# Fitting a minibinder to a helical patch on pantothenate kinase

A phenylalanine juts from a helix of a flowering-plant pantothenate kinase, with greasy side chains on one side and a histidine and an arginine on the other. This patch was the landing site for a 77-residue minibinder. Every structure here was computed, and every verdict comes from predicted interface scores, not measured affinities.

Target: MDCLVAGANFLLKAVRQEAFTYIDGVKEFVQIDHNDLYPYLLVNIGSGVSMIKVDGDGLFERVSGTSIGGGTFWGLGNLLTKCKSFDELLELSHRGNHRVIDMLVGDIYGGMDYSKVGLPSRAIASSFGKAISEDKELDDYKPEDIARSLLRMISNNIGQISYLNALRFGLKRIFFGGFFIRGQSYTMDTISVAVNFWSKGEAKAMFLRHEGFLGAMGAFVSYDKQRLDDLLAKESLQLQVSTSPPVDTDYQSPLNGESIENETINCIIHTA

Starting binder: DDDDDDDDEDEREIRKLLKRVRKAIKKGKKDDDDDIQNELLEALIQIAKLGRKNSNPETRRELRDGARPIIRFLRSR

Predicted starting complex, target first:
Amino acid sequence: MDCLVAGANFLLKAVRQEAFTYIDGVKEFVQIDHNDLYPYLLVNIGSGVSMIKVDGDGLFERVSGTSIGGGTFWGLGNLLTKCKSFDELLELSHRGNHRVIDMLVGDIYGGMDYSKVGLPSRAIASSFGKAISEDKELDDYKPEDIARSLLRMISNNIGQISYLNALRFGLKRIFFGGFFIRGQSYTMDTISVAVNFWSKGEAKAMFLRHEGFLGAMGAFVSYDKQRLDDLLAKESLQLQVSTSPPVDTDYQSPLNGESIENETINCIIHTA
Amino acid sequence: DDDDDDDDEDEREIRKLLKRVRKAIKKGKKDDDDDIQNELLEALIQIAKLGRKNSNPETRRELRDGARPIIRFLRSR
């Protein structure tokens, strides 16, 4: 957990185009000021799901999670579709139609929204709900439809639970990462739709460009954290000065009197 | 200072690594490629590893000088 948070903090500070939204197939990078990064929610989706409130470097708390994550997708998918690997199951889900299996709000209300509680017709009323209301057996269902329903069920619920945690702590930034996402457009879109729906547009799901590096980067960043933080601060101040800004700002800057000509960028190694 | 087999091996490894870094940055300026960024992140990890096990001040300076353009590239892209 420490390595994941340290890796996320480093990537979000060091890589200009790290965080992005994914809405309707459109990937859009989001610029985040280092002084305005915290607090945020980090949602790490592996076999299980961890939801971590991050208040600063080394300041974090696991505030929630669920055991229903990538391991559930793979486990149930293997049992129900006989796929031989996670990648095969994921590829299979690309061809499926979850509406054949899932009971949607519109299925109950004749294509209409359930406005009494603010549920659109396309919202899932019951994952796999049509499986018990139709006279069909497992072999009557296409494996790809099962796989897609599983992927949507897990992705949709992760998005909802993540937003509810962000709401509880007053966070508008939610970063999703981990093995389950793997850059898959349907997964990211489903999570984004869920977060947007439950937040009424007030929160956006964001994803990490280098999500596969969180643990490894965090382990090495934790070795010399102070030096890397100093380097990132100096590079930010240099970019700020060189790129222009005649603008008055209310932010707190530690730079005043610090000499730029004797600054050396030390990220990992320093000399005497 | 007597030659140490580990120090000589590390220095060759460092030169090789920093050469790959310079090539990757040059390629990355032309083509914003996730593989290039992944390679540069891996290089930062290796620079940290090598710096942790080397006490030679000149070696540490070489690693630091190699890391600086990586950070500059990542923040500019």

That phenylalanine is the target's F213. From the binder's second helix, N38, L41, E42 and I45 surrounded it, while the third helix ended beside target residues K13 to R16. Each mutant was compared with the reference, meaning the best design up to that point.

## The third helix

The first swap was R75K. The binder's R75 lay against target A14, shared a backbone hydrogen bond with it, and also hydrogen-bonded to the backbone of K13. The mutant scored below the reference and was dropped. It could not be placed reliably on the target, so its contacts are unknown. Lysine keeps the charge, but may be a poor substitute for arginine's longer reach and broad hydrogen-bonding tip.

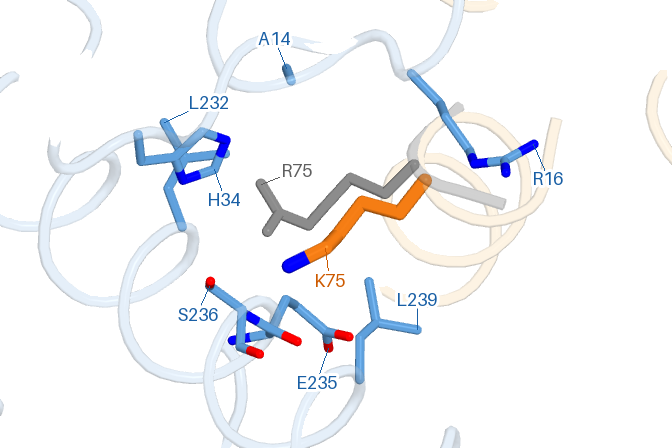
R75K overlaid on the earlier pose near target A14, R16 and E235, with the old side chain gray, the new one orange and target residues blue. Each close-up shows one of several predicted models, with close polar atoms joined by dashes; the description keeps to bonds found in a majority of the models.

R68N shortened a binder arginine that only grazed target E235. The score was essentially unchanged, and the reference stayed. In a shifted pose, N68 hydrogen-bonded to target R227 and leaned on L231, while binder A48 reached Y223 and R52 bonded to the backbone of A219. Extra contacts did not add up to a predicted gain.

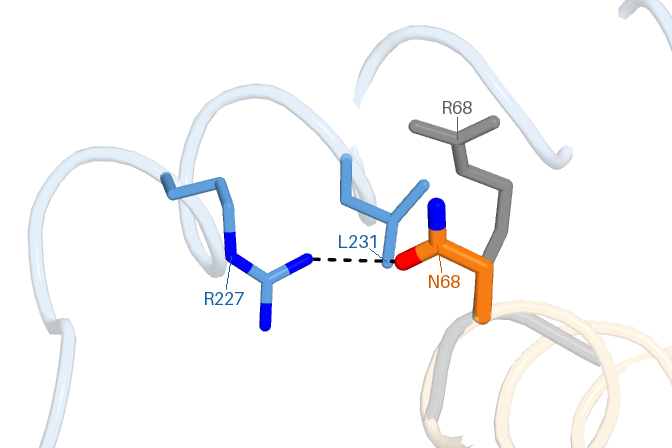
R68N beside target R227 and L231, with the old binder overlaid on the new pose.

Next came R64K, at a binder arginine that brushed target H270. This mutant was far inferior by the score and was discarded. No trustworthy pose emerged, and such a faint original contact does not explain so large a fall.

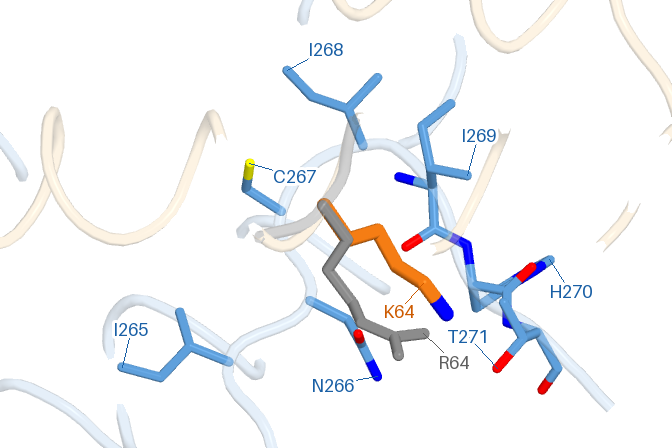
R64K overlaid on the earlier pose, near the target stretch from I265 to T271.

R68E/P69M replaced the arginine skimming target E235 and a neighboring proline with no lasting target contact. The pair was predicted to strengthen binding and became the reference. The pose moved: E68 formed a salt bridge with target R227, M69 had no steady partner, and binder R52 lost touch with Y223. An acid suits a spot facing arginine, and removing a proline can regularize a helix, but this mutant could not separate those effects.

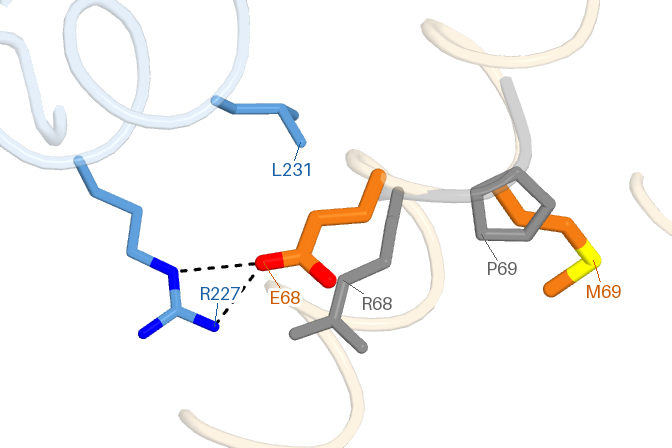
R68E/P69M with target R227 and L231, the old binder overlaid on the new pose.

## The second helix and its neighbors

K49R changed a binder lysine that made no persistent contact with the target. It scored above the reference and was carried forward. R49 found no steady partner either, but the pose shifted and binder R52 returned to target Y223. Any benefit was probably indirect.

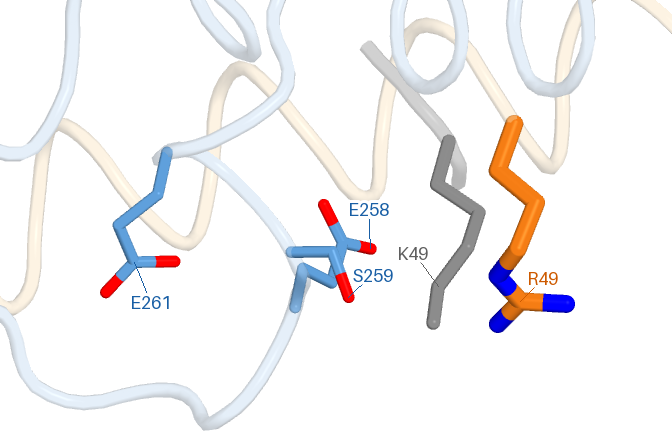
K49R with target E258, S259 and E261.

Q37Y/E42S/R77Y touched both ends of the interface. Binder Q37 had rested against target R209 and H210, hydrogen-bonding to the latter; E42 lay against F213; and the backbone of R77 bonded to R16. The combination was predicted to destabilize the complex and was set aside. In the altered pose, Y37 reached V15, R209 and H210 without the hydrogen bond, S42 hardly met F213, and Y77 leaned on R16 without the backbone bond. Lost hydrogen bonds and thinner cover for F213 are plausible costs, though no single swap can be blamed.

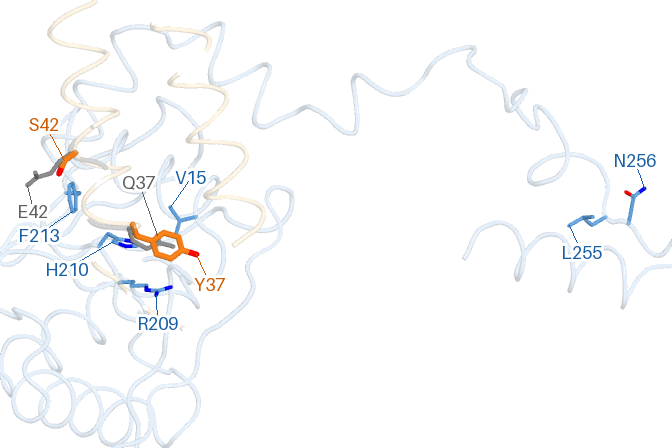
Q37Y and E42S near target V15, R209, H210 and F213.

In L44K/L63Q/R72W, the binder's L44 had been nestled among target F10, M217 and F220, whereas L63 and R72 had no regular partners. The mutant scored far below the reference and went no further. Its placement was too uncertain to read. A charged lysine in that oily pocket is the natural suspect, but the other swaps may have contributed.

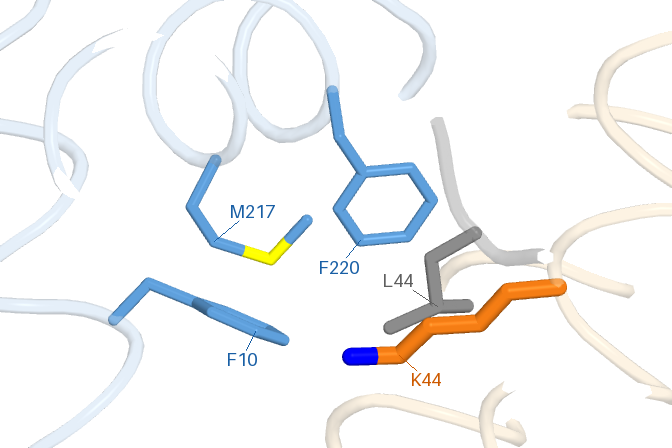
L44K overlaid on the earlier pose, among target F10, M217 and F220.

L63V then altered just that binder leucine, which had no stable hold on the target. It was predicted to weaken binding, so leucine stayed. V63 grazed target R227 in a shifted pose. Binder I45 left F213 for F220, E68 gained a salt bridge with K234, and R72 settled against E235. Valine is smaller and less comfortable in helices, so it may have changed how the binder's helices sat together.

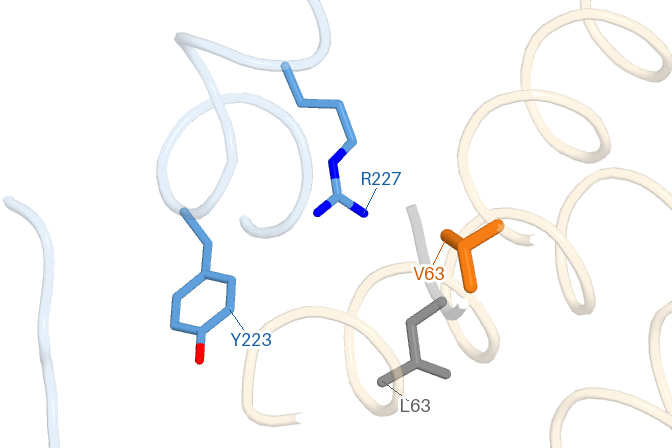
L63V near target Y223 and R227.

D34A/E42T/L74H replaced binder residues that all had partners. D34 formed a salt bridge with target R209, E42 flanked F213, and L74 lay against V15 while sharing a backbone hydrogen bond with R16. The mutant was predicted to destabilize the complex severely and was rejected. The model found no dependable arrangement. Removing a charge pair, shortening a neighbor of F213 and making a greasy contact more polar could each have mattered.

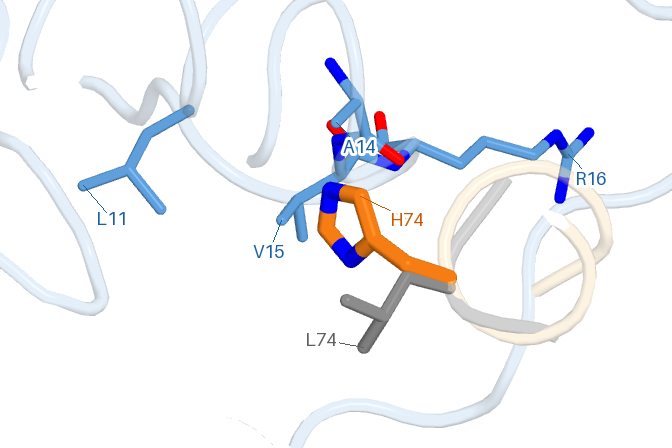
L74H overlaid on the earlier pose, beside target L11, A14, V15 and R16.

## Around the target's Y223 and L11

R60H exchanged a binder arginine that made only glancing contact with target Y223. The mutant was superior by the score and became the reference. H60 both rested against Y223 and hydrogen-bonded to it. Histidine's compact polar ring seems well matched to tyrosine, which offers a flat face and a hydroxyl group. Because this swap came alone, the gain can be assigned to it.

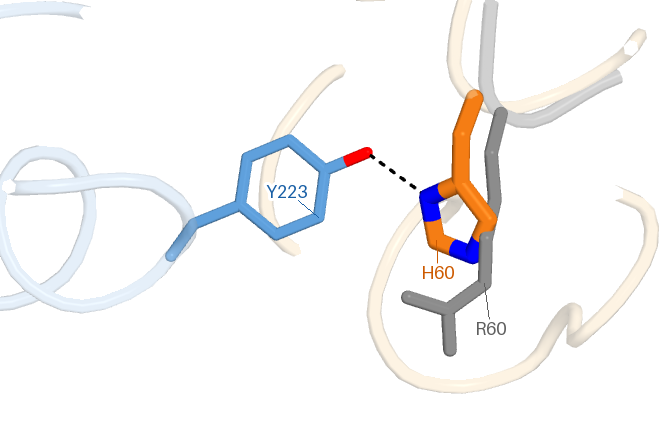
R60H beside target Y223.

L41I/R77E followed. Binder L41 spanned target L11, H210, F213 and M217, and R77 bonded to R16 through its backbone. The pair scored below the reference and was not kept. I41 lost L11 but held the other contacts, and E77 retained the backbone bond. Binder R64 also moved out of its like-charge encounter with target R227, without rescuing the score. Isoleucine branches closer to the backbone and may fill this pocket less well, though the swap was never tested alone.

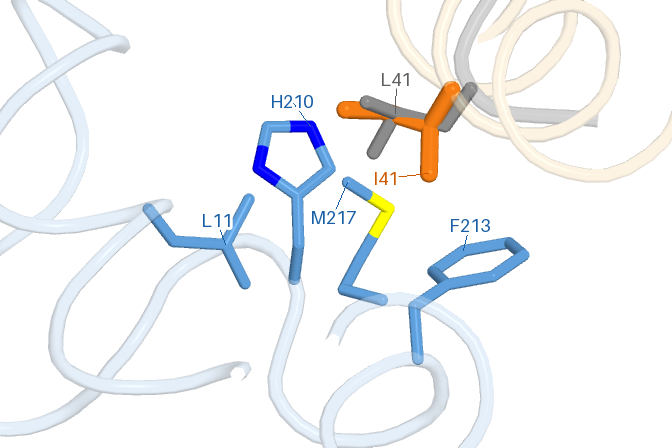
L41I with target L11, H210, F213 and M217.

In P57K/R64M/R77V, binder P57 was a loop residue with no steady target contact, and R77 held its backbone bond to R16. R64 by now lay along target D224 and R227, forming a salt bridge with the first but crowding the positive charge of the second. The mutant was predicted to stabilize the complex and took over as the reference. M64 fitted against Y223, D224, R227 and L228, K57 had no lasting partner, and V77 kept the backbone bond. Binder D32 also gained a salt bridge with R209. Methionine plausibly traded mixed electrostatics for broader packing, but the credit belongs to the swaps together.

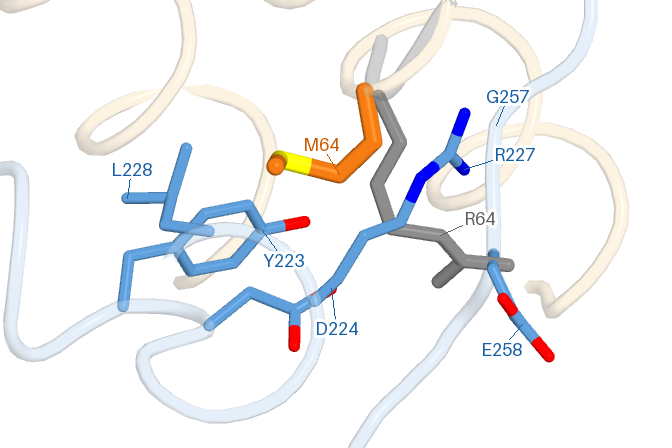
R64M with target Y223, D224, R227 and L228, the old binder overlaid on the new pose.

## The rim and the binder's tail

E68K reversed the charge of a binder residue that paired with target R227 and touched L231. The score stayed about level, and E68 was retained. K68 kept the L231 contact, but R227 lost its salt bridges from both position 68 and binder D65. Meanwhile, binder R75 gained a hydrogen bond to the backbone of K13. Those bridges were apparently dispensable or offset, which cautions against crediting the earlier R68E/P69M gain to charge pairing alone.

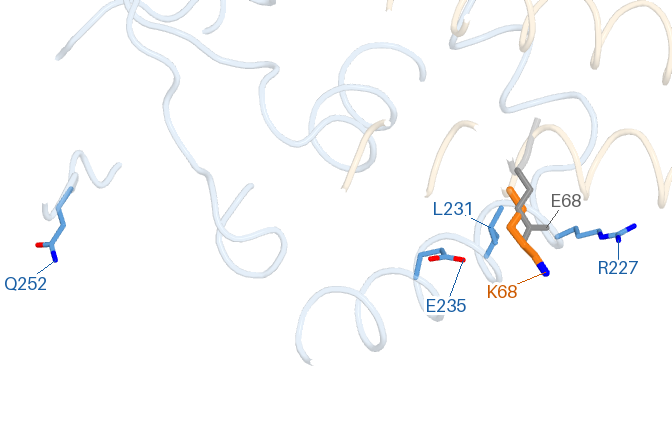
E68K near target R227, L231 and E235.

S76N enlarged a binder serine that just skimmed target R16. Predicted binding was much the same, so the reference stood. N76 made equally faint contact, suggesting that little is asked of this side chain.

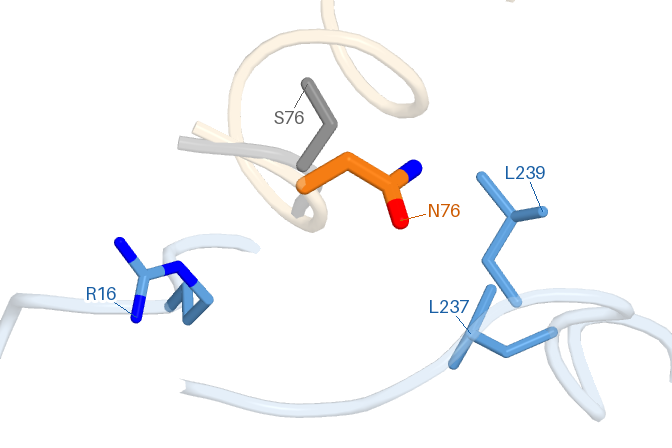
S76N near target R16, L237 and L239, with the old binder overlaid on the new pose.

M69D put an acid in place of a binder methionine with no consistent target contact. It scored about even with the reference and was not adopted. The pose shifted, but D69 also lacked a steady partner. Methionine itself therefore seemed unnecessary here.

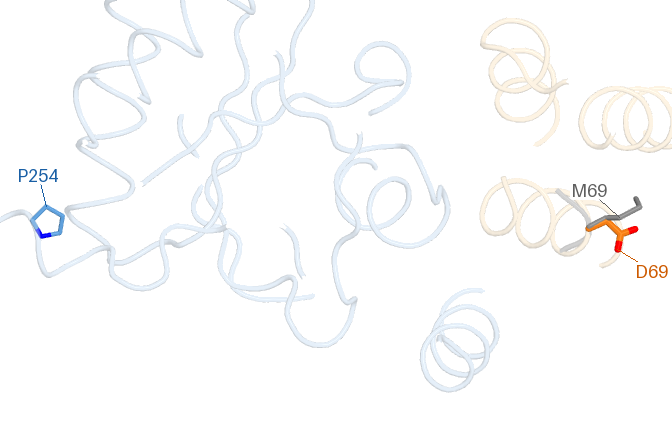
M69D with target P254.

## The assembled interface

The best design carried K49R/P57K/R60H/R64M/R68E/P69M/R77V. It scored far above the starting binder, and its interface was predicted with confidence.

Final binder: DDDDDDDDEDEREIRKLLKRVRKAIKKGKKDDDDDIQNELLEALIQIARLGRKNSNKETHRELMDGAEMIIRFLRSV

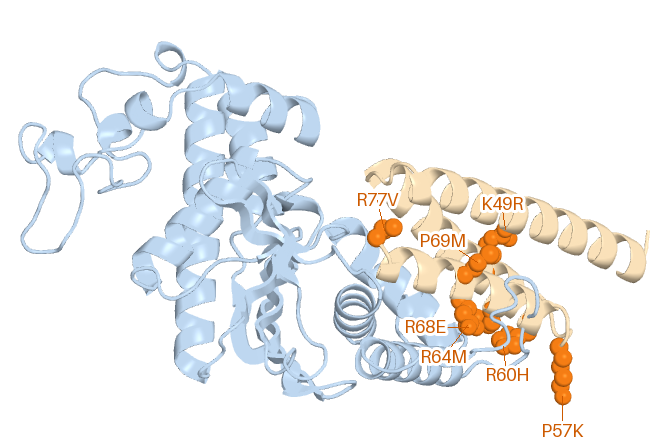
The final complex, with the target pale blue, the binder pale orange and side chains that differ from the start as orange spheres.

The predictions favor a nonpolar core, with binder L41, L44, I45, A48, A67 and I71 covering target F10, L11, F213, M217, F220 and L231. At one edge, they favor acids at binder positions 32 and 34 facing target R209, with Q37 bonding to H210 and E42 flanking F213. At the other, they favor histidine at 60 against target Y223 and, less certainly, methionine at 64. In the binder's tail, L74, R75 and V77 hold the backbone bonds to target A14 and R16, with arginine preferred over lysine at 75.

Binder positions 68, 69 and 76 appear tolerant of the substitutions tried. The predictions argue against lysine at 64 and valine at 63 and, on evidence from combined swaps, against charge at 44, isoleucine at 41 or stripping away the polar contacts to target R209 and H210.